# Designing a nanobody against acetolactate synthase

The target is acetolactate synthase from Pontibaca methylaminivorans.

Target sequence: MASGPYAVPSGQPVELHEVLTDDAPGELWLRFRFIAPEMGAADAEDSAADTAFLCKEVALPYMAAYGLDPARIVISFSEIETPFGEPASGIAQLFESFLPQSSDCIWEGL

Starting nanobody, numbered sequentially along the chain: QVQLVETGGGLVQPGGSLRLSCTASGFAIKNAIMTWYRQAPGKQRELVAVILNDPSFKNYTDSVRGRFTISRDNTKNMVYLQMNSLKPEDTAVYYCNVANNDSWGQGTQVTVSS

Modelled complex:
Amino acid sequence: MASGPYAVPSGQPVELHEVLTDDAPGELWLRFRFIAPEMGAADAEDSAADTAFLCKEVALPYMAAYGLDPARIVISFSEIETPFGEPASGIAQLFESFLPQSSDCIWEGL
Amino acid sequence: QVQLVETGGGLVQPGGSLRLSCTASGFAIKNAIMTWYRQAPGKQRELVAVILNDPSFKNYTDSVRGRFTISRDNTKNMVYLQMNSLKPEDTAVYYCNVANNDSWGQGTQVTVSS
């Protein structure tokens, strides 16, 4: 499961850790979990912009490669690797949700 | 280390059925997206089916949709491909894999011939 580093807008290093379904009754939500070890030092707005970039450049091609049609894409950053579904107290994390539309990701967060 | 062993291939007549099994070791499949690919002689390896960690979400390449069924048994760490209504064009070596893994097992040969 090799994922190379991505050239995200902030320049911070990010690496794709895993892709899972998220908990969404009756519809498919794909969560792309990245490790972003420098996110604690990064501006939160820059990290949010990075997630939008990753949705378009990583998640959309991924779903096309497997023919998946999720209702939502969730991009998450975690400062260090954590098990999915477990509390991550004291660890920097960011989650952003997107609507996949053809060749773009429409940000849903506020 | 990730290891995937495919079994259940064989020679079958058109219209017949086979059930392929994939035994995974070195990781637990319960949180993984699992796939089946196939490669016919002289062709590139192509995706056949995918099953997400939530097994209610699956997809298939158009040529096998309605004939093949992917499933998983997380307690046995196994993935299956039930192949019904087999056609000569299904002849290939079949491989299972975990998504985004670059390493492939030996696969299992499926031959559909009269």
């Amino acid at each position: 499961m090799a994922s190379g580093p991505y050239a995200v807008p902030s320049g911070q290093p990010v690496e794709l850790h895993e892709v899972l379904t998220d908990d969404a009754p009756g519809e498919l939500w794909l969560r792309f979990r990245f490790i972003a070890p420098e996110m604690g030092a990064a501006d939160a707005e820059d990290s949010a912009a990075d997630t939008a970039f990753l949705c378009k450049e990583v998640a959309l091609p991924y779903m096309a490669a497997y023919g998946l049609d999720p209702a939502r894409i969730v991009i998450s950053f975690s400062e260090i690797e954590t098990p999915f579904g477990e509390p991550a107290s004291g660890i920097a994390q960011l989650f952003e949700s997107f609507l996949p539309q053809s060749s773009d990701c429409i940000w849903e967060g506020l | 280390q990730v290891q995937l062993v495919e079994t259940g291939g064989g020679l079958v007549q058109p219209g017949g059925s086979l059930r392929l099994s994939c035994t995974a070791s070195g990781f637990a499949i319960k949180n993984a997206i699992m796939t089946w690919y196939r490669q016919a002689p002289g062709k590139q390896r192509e995706l056949v089916a995918v099953i997400l960690n939530d097994p209610s979400f699956k997809n298939y390449t158009d040529s096998v949709r309605g004939r093949f069924t992917i499933s998983r048994d997380n307690t046995k760490n196994m993935v299956y491909l039930q192949m019904n209504s087999l056609k000569p064009e299904d002849t290939a070596v079949y491989y299972c894999n975990v998504a985004n893994n670059d390493s492939w097992g030996q696969g299992t040969q499926v031959t559909v011939s009269s």

None of these binders has been made or tested, so every structure and binding effect is a prediction.

## 1. What does Asn100→Ser do?

Asn100, in the binder's CDR3, rests against target Met1. Predicted binding is sharply reduced, and the model cannot place the variant reliably. That lone contact does little to explain such a loss. The starting design remains the parent sequence.

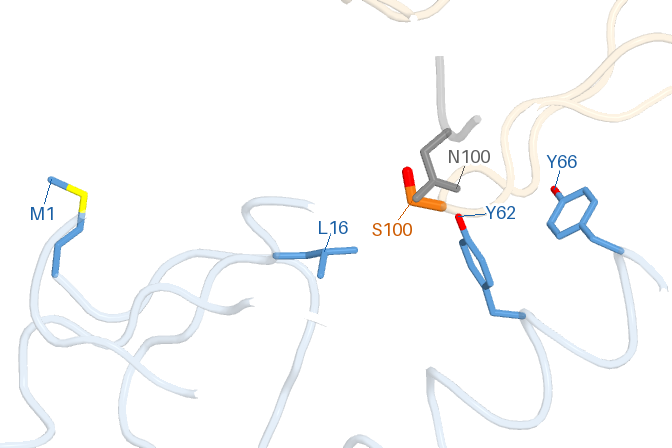
Asn100→Ser near target Met1, Leu16, Tyr62 and Tyr66, with the old side chain gray, the new one orange and the target blue. In every panel, a dashed line is a polar contact in that particular model; the description keeps to bonds found in a majority of the models.

## 2. How does Asn53→His/Ala99→Val fare?

In CDR2, Asn53 touches target Leu20 and hydrogen-bonds to target Thr21, while CDR3's Ala99 meets target Tyr66. Predicted binding is essentially unchanged, so neither change is kept. His53 adds bonds to target Asp23, and Val99 reaches target Val19 and Tyr62, but losses elsewhere may offset these gains.

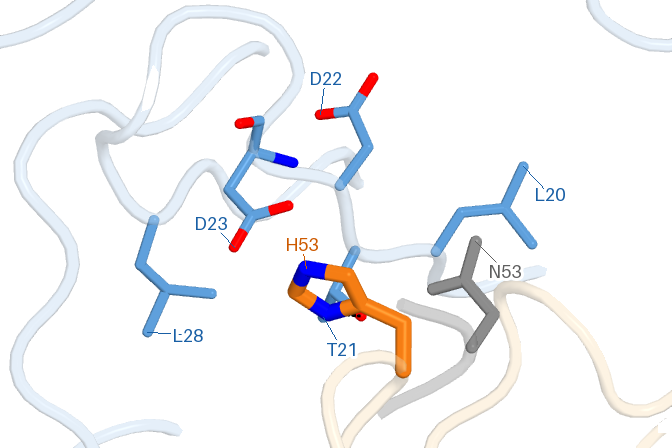
Asn53→His beside target Leu20, Thr21, Asp22, Asp23 and Leu28.

## 3. What about Phe57→Leu?

Phe57 in CDR2 lies against target Glu27 and Leu28. The variant ranks far worse, has no dependable placement and is dropped. Leucine may fit this surface poorly, though the contacts do not say why.

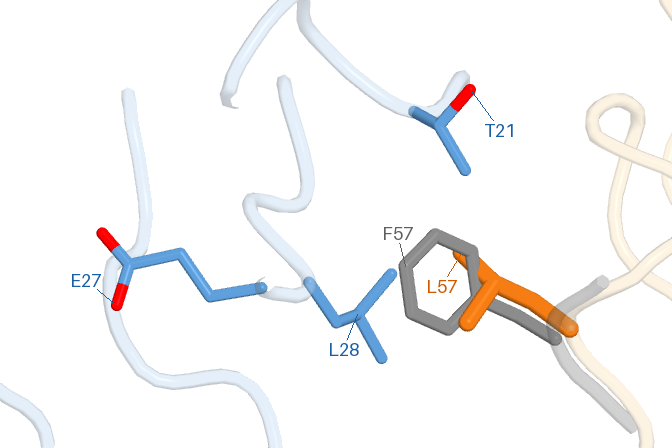
Phe57→Leu, overlaid on the parent's pose, near target Thr21, Glu27 and Leu28.

## 4. What comes of Ile33→Leu/Asp54→Tyr/Asn59→Ser/Asn101→Thr?

Ile33 in CDR1 contacts target Val19 and Tyr62, and Asp54 contacts target Thr21. Asn59 bonds to the target backbone at Tyr66 and Gly67, while Asn101 grazes target Met1. The predicted effect is strongly negative, and the set is discarded. With the pose uncertain, no single change can be blamed.

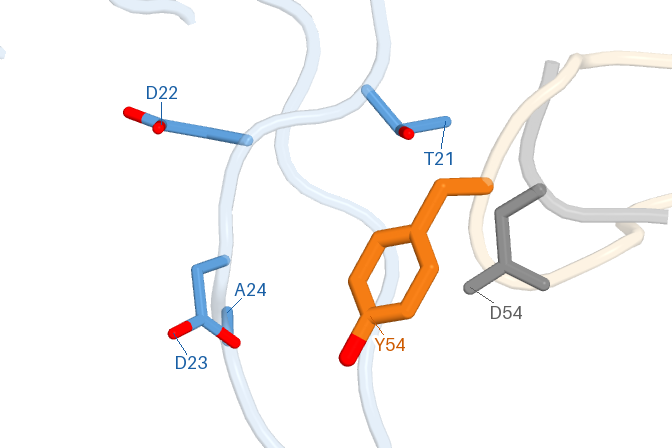
Asp54→Tyr, overlaid on the parent's pose, near target Thr21, Asp22, Asp23 and Ala24.

## 5. How does Ala28→Ser/Phe57→Asn/Ala99→Val/Asn100→Pro compare?

Ala28 in CDR1 has no lasting contact. On the target, Phe57 meets Glu27 and Leu28, Ala99 meets Tyr66, and Asn100 meets Met1. This variant ranks better and becomes the parent sequence.

Pro100 now lies along the target strand from Leu16 to Val19, and Val99 touches target Val19, Tyr62 and Tyr66. Binder Asn31 gains a backbone bond with target Thr21, and framework Tyr37 bonds to target Tyr66. Ser28 makes no steady contact and Asn57 only brushes the target, so nonpolar packing by CDR3 is a plausible, though unisolated, cause.

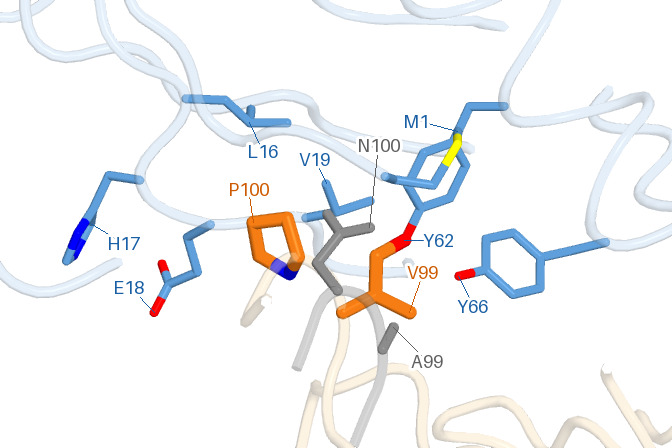
Asn100→Pro and Ala99→Val with target Met1, Leu16 through Val19, Tyr62 and Tyr66.

## 6. What does Pro100→Leu do?

Pro100 covers target Leu16 through Val19. The change is expected to hurt badly, so proline stays. Leu100 keeps most of these contacts but misses target His17, and binder Asn31 loses its backbone pairing with target Thr21. The longer side chain may nudge the binder out of position.

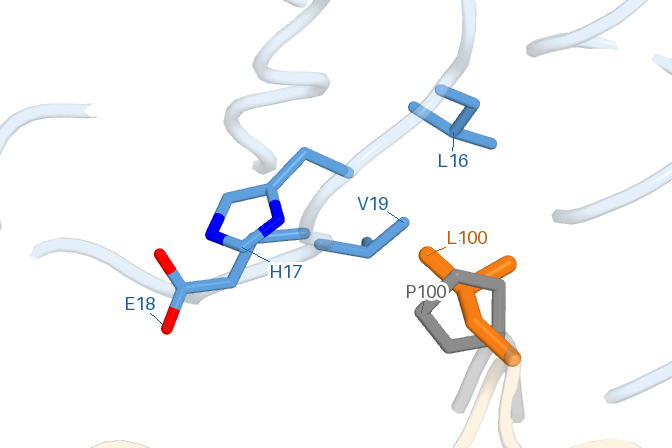
Pro100→Leu against target Leu16, His17, Glu18 and Val19.

## 7. And Pro100→Phe?

The same proline on the target strand gives way to an aromatic ring. Predicted binding is greatly reduced, with no trustworthy pose, and proline stays again. Together with leucine, this suggests limited room here.

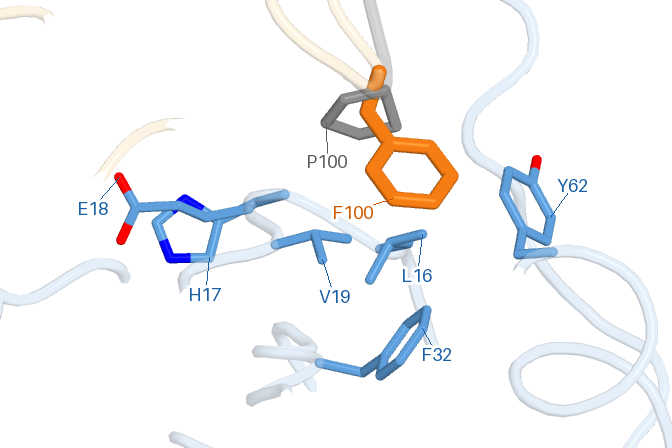
Pro100→Phe near target Leu16 through Val19, Phe32 and Tyr62.

## 8. What happens with Asn53→Gly?

Asn53 hydrogen-bonds to target Thr21 through both its side chain and its backbone. Predicted binding is improved, and Gly53 joins the parent sequence. Its backbone bond survives, and the backbone of binder Asn31 gains another to target Thr21. The side-chain bonds seem dispensable, and glycine may let the loops settle closer.

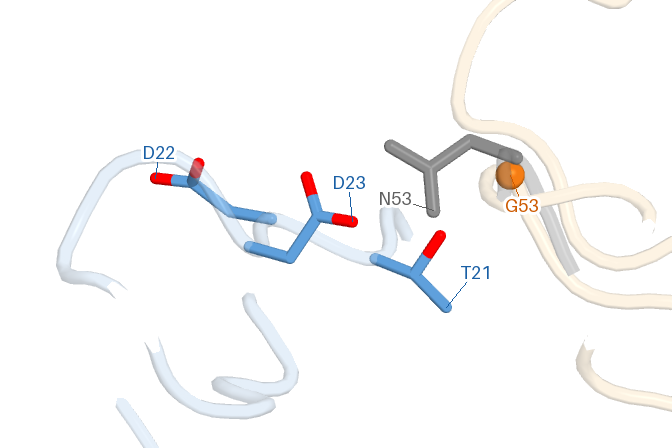
Asn53→Gly beside target Thr21, Asp22 and Asp23.

## 9. Does Lys30→Met/Asn31→Leu matter?

In CDR1, Lys30 grazes target Leu20, while Asn31 rests on it and pairs with the target backbone at Thr21. The variant ranks about the same and is not adopted. Met30 finds no steady partner, and Leu31 adds target Phe84. The backbone bonds persist, which may explain the tolerance.

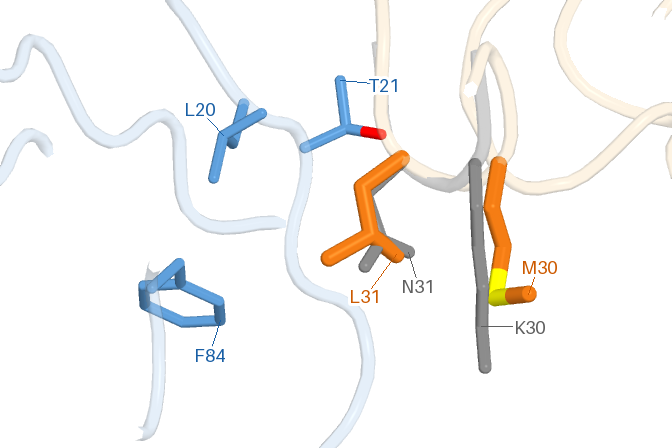
Asn31→Leu and Lys30→Met near target Leu20, Thr21 and Phe84.

## 10. How does Asn31→Met/Pro100→Glu fare?

Asn31 engages target Leu20 and Thr21, and Pro100 now touches target Tyr62 as well as the strand. The pair is expected to hurt considerably and is dropped. No clear pose emerges. Glu100 could be repelled by target Glu18, but Met31 may also contribute.

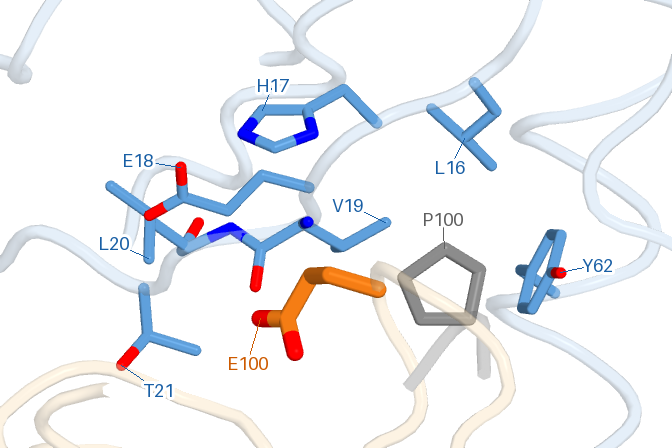
Pro100→Glu, overlaid on the parent's pose, near target Leu16 through Thr21 and Tyr62.

## 11. What about Asn31→Asp/Gly53→Ala?

Both original residues make backbone bonds to target Thr21. This variant ranks far worse, cannot be placed with confidence and is set aside. Asp31 could bring negative charge near target Asp22 and Asp23, or Ala53 could restrict the loop's shape.

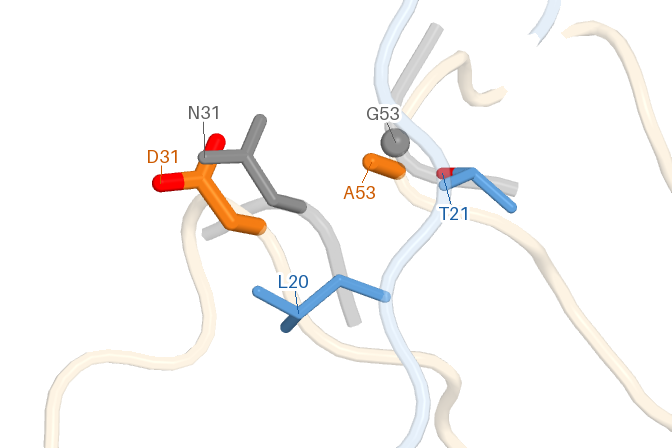
Asn31→Asp and Gly53→Ala near target Leu20 and Thr21.

## 12. What comes of Asn31→Tyr/Pro100→Val?

Asn31 sits at target Leu20 and Thr21, and Pro100 on the neighboring stretch of strand. The predicted effect is positive, and both changes carry forward.

Tyr31 keeps the backbone pairing and spreads over target Leu20, Asp22, Asp23 and Phe84. Val100 touches target Ser3, Leu16, Glu18 and Tyr62. Binder Lys30 also forms a salt bridge with target Asp23, from which the like-charged binder Asp54 draws away. A broad ring at 31 and a compact group at 100 probably suit these sites, though their effects are not separated.

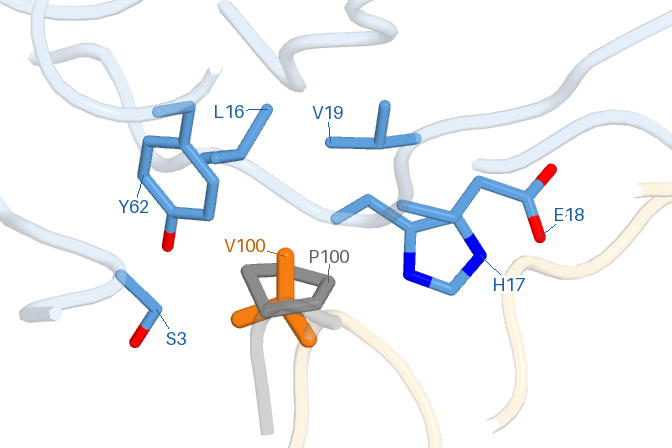
Pro100→Val with target Ser3, Leu16 through Val19 and Tyr62.

## 13. What does Ala32→Arg/Asp102→Lys do?

Ala32 in CDR1 only skims target Val19 and Leu20, as CDR3's Asp102 does target Met1 and Ser3. The pair is expected to help and enters the parent sequence. Arg32 forms a salt bridge with target Glu18 and leans on target Leu20, while Lys102 has no stable contact. The bridge is the visible gain, but the added positive charge from either change could suit this acidic target.

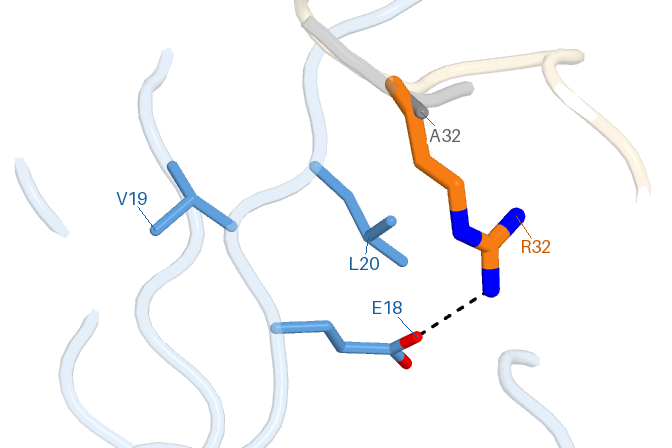
Ala32→Arg beside target Glu18, Val19 and Leu20.

## 14. How does Asp54→Ser/Val99→Ile compare?

Asp54 now pairs with the target backbone at Asp22 and touches target Ala24 and Pro25. Val99 sits among target Val19, Tyr62 and Tyr66. Predicted binding is reduced, so the parent stands. Ile99 keeps the same partners, but Ser54 touches only target Asp23, and binder Tyr31 leaves target Leu20. The lost backbone bond is a likely cost, though isoleucine's bulk may also matter.

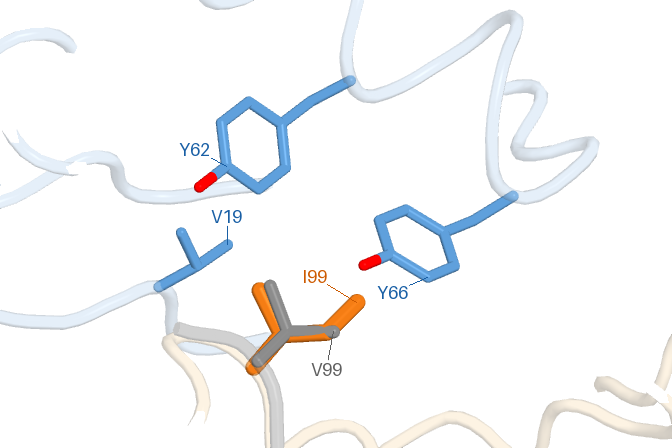
Val99→Ile among target Val19, Tyr62 and Tyr66.

## 15. What happens with Lys30→Ser/Tyr31→Arg/Gly53→Ser/Asp54→Ser?

These binder residues grip the target from Leu20 to Pro25, including Lys30's salt bridge to target Asp23. The variant ranks much worse and is not kept. That bridge disappears, Arg31 misses target Asp22 and Asp23, and Ser54 lacks the backbone pairing with target Asp22. New bonds from Ser53 and Ser54 to target Asp23 apparently cannot compensate.

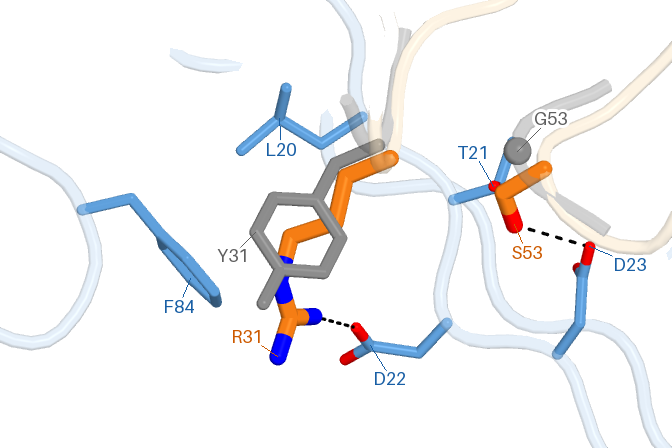
Tyr31→Arg and Gly53→Ser near target Leu20 through Asp23 and Phe84.

## 16. What about Arg32→Lys/Ile33→Met/Leu52→Lys/Asn59→Asp?

On the target, Arg32 bridges to Glu18, Ile33 touches Thr21, Leu52 nestles against Leu28 and Leu68, and Asn59 bonds to the Gly67 backbone. The predicted effect is severely negative, with no credible pose, and the parent stays. Burying Lys52 against leucines could be costly, and Asp59 cannot donate asparagine's hydrogen bond, but neither change is isolated.

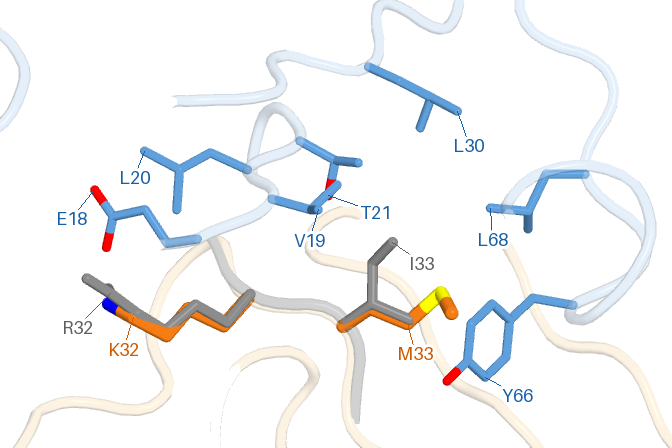
Ile33→Met and Arg32→Lys, overlaid on the parent's pose, near target Glu18 through Thr21, Leu30, Tyr66 and Leu68.

## 17. What does Asp54→Lys do?

Asp54 pairs with the target backbone at Asp22 and rests against target Ala24 and Pro25. Predicted binding is sharply reduced, so aspartate stays. Lys54 gains a salt bridge to target Asp23 but gives up all those contacts. As with serine, the loop's fit seems to suffer, and an attractive charge does not repay it.

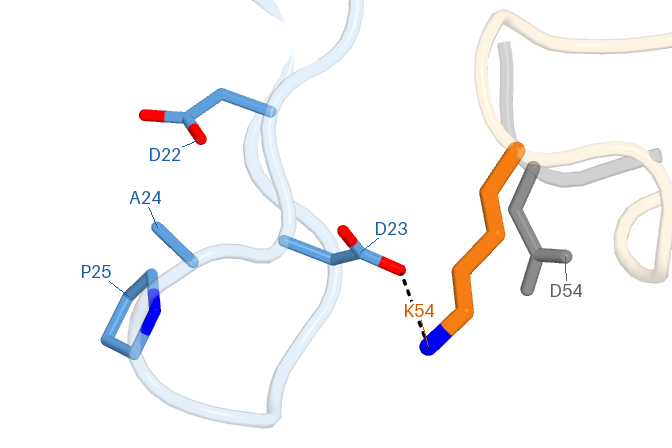
Asp54→Lys beside target Asp22, Asp23, Ala24 and Pro25.

## What does this target want from a binder?

The best design is variant 13, which ranks far better than the start and has a confidently predicted interface. It carries Ala28→Ser/Asn31→Tyr/Ala32→Arg/Asn53→Gly/Phe57→Asn/Ala99→Val/Asn100→Val/Asp102→Lys.

Final sequence: QVQLVETGGGLVQPGGSLRLSCTASGFSIKYRIMTWYRQAPGKQRELVAVILGDPSNKNYTDSVRGRFTISRDNTKNMVYLQMNSLKPEDTAVYYCNVVVNKSWGQGTQVTVSS

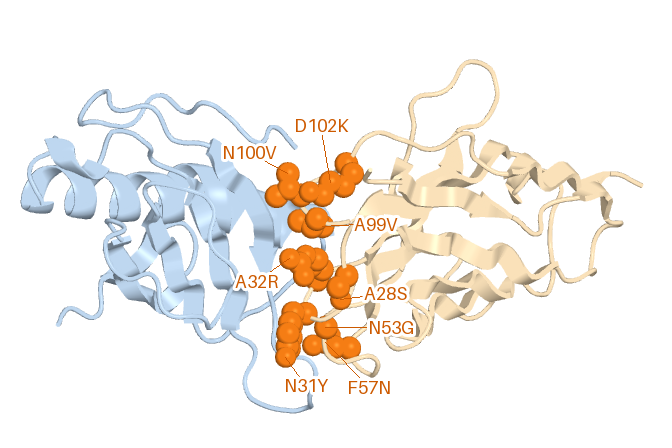
The final complex, with the target pale blue, the binder pale orange and side chains that differ from the start as orange spheres.

The predictions favor backbone hydrogen bonds to target Thr21 and Asp22, supplied by a broad Tyr31, a minimal Gly53 and Asp54. They also favor positive side chains at binder positions 30 and 32, facing target Asp23 and Glu18.

Compact nonpolar residues suit binder positions 99 and 100, where they cover target Leu16, Glu18, Val19, Tyr62 and Tyr66. Binder Thr35, Tyr37, Leu47 and Val50 also surround target Tyr66, though none of them is varied. Nearby, binder Leu52 meets target Leu28 and Leu68, and binder Asn59 donates a bond to target Gly67.

The predictions disfavor leucine, phenylalanine or serine at binder position 100 and, less certainly, acidic residues at 31 or 100 and a charge at 52. They also argue against trading the backbone fit at position 54 for a salt bridge.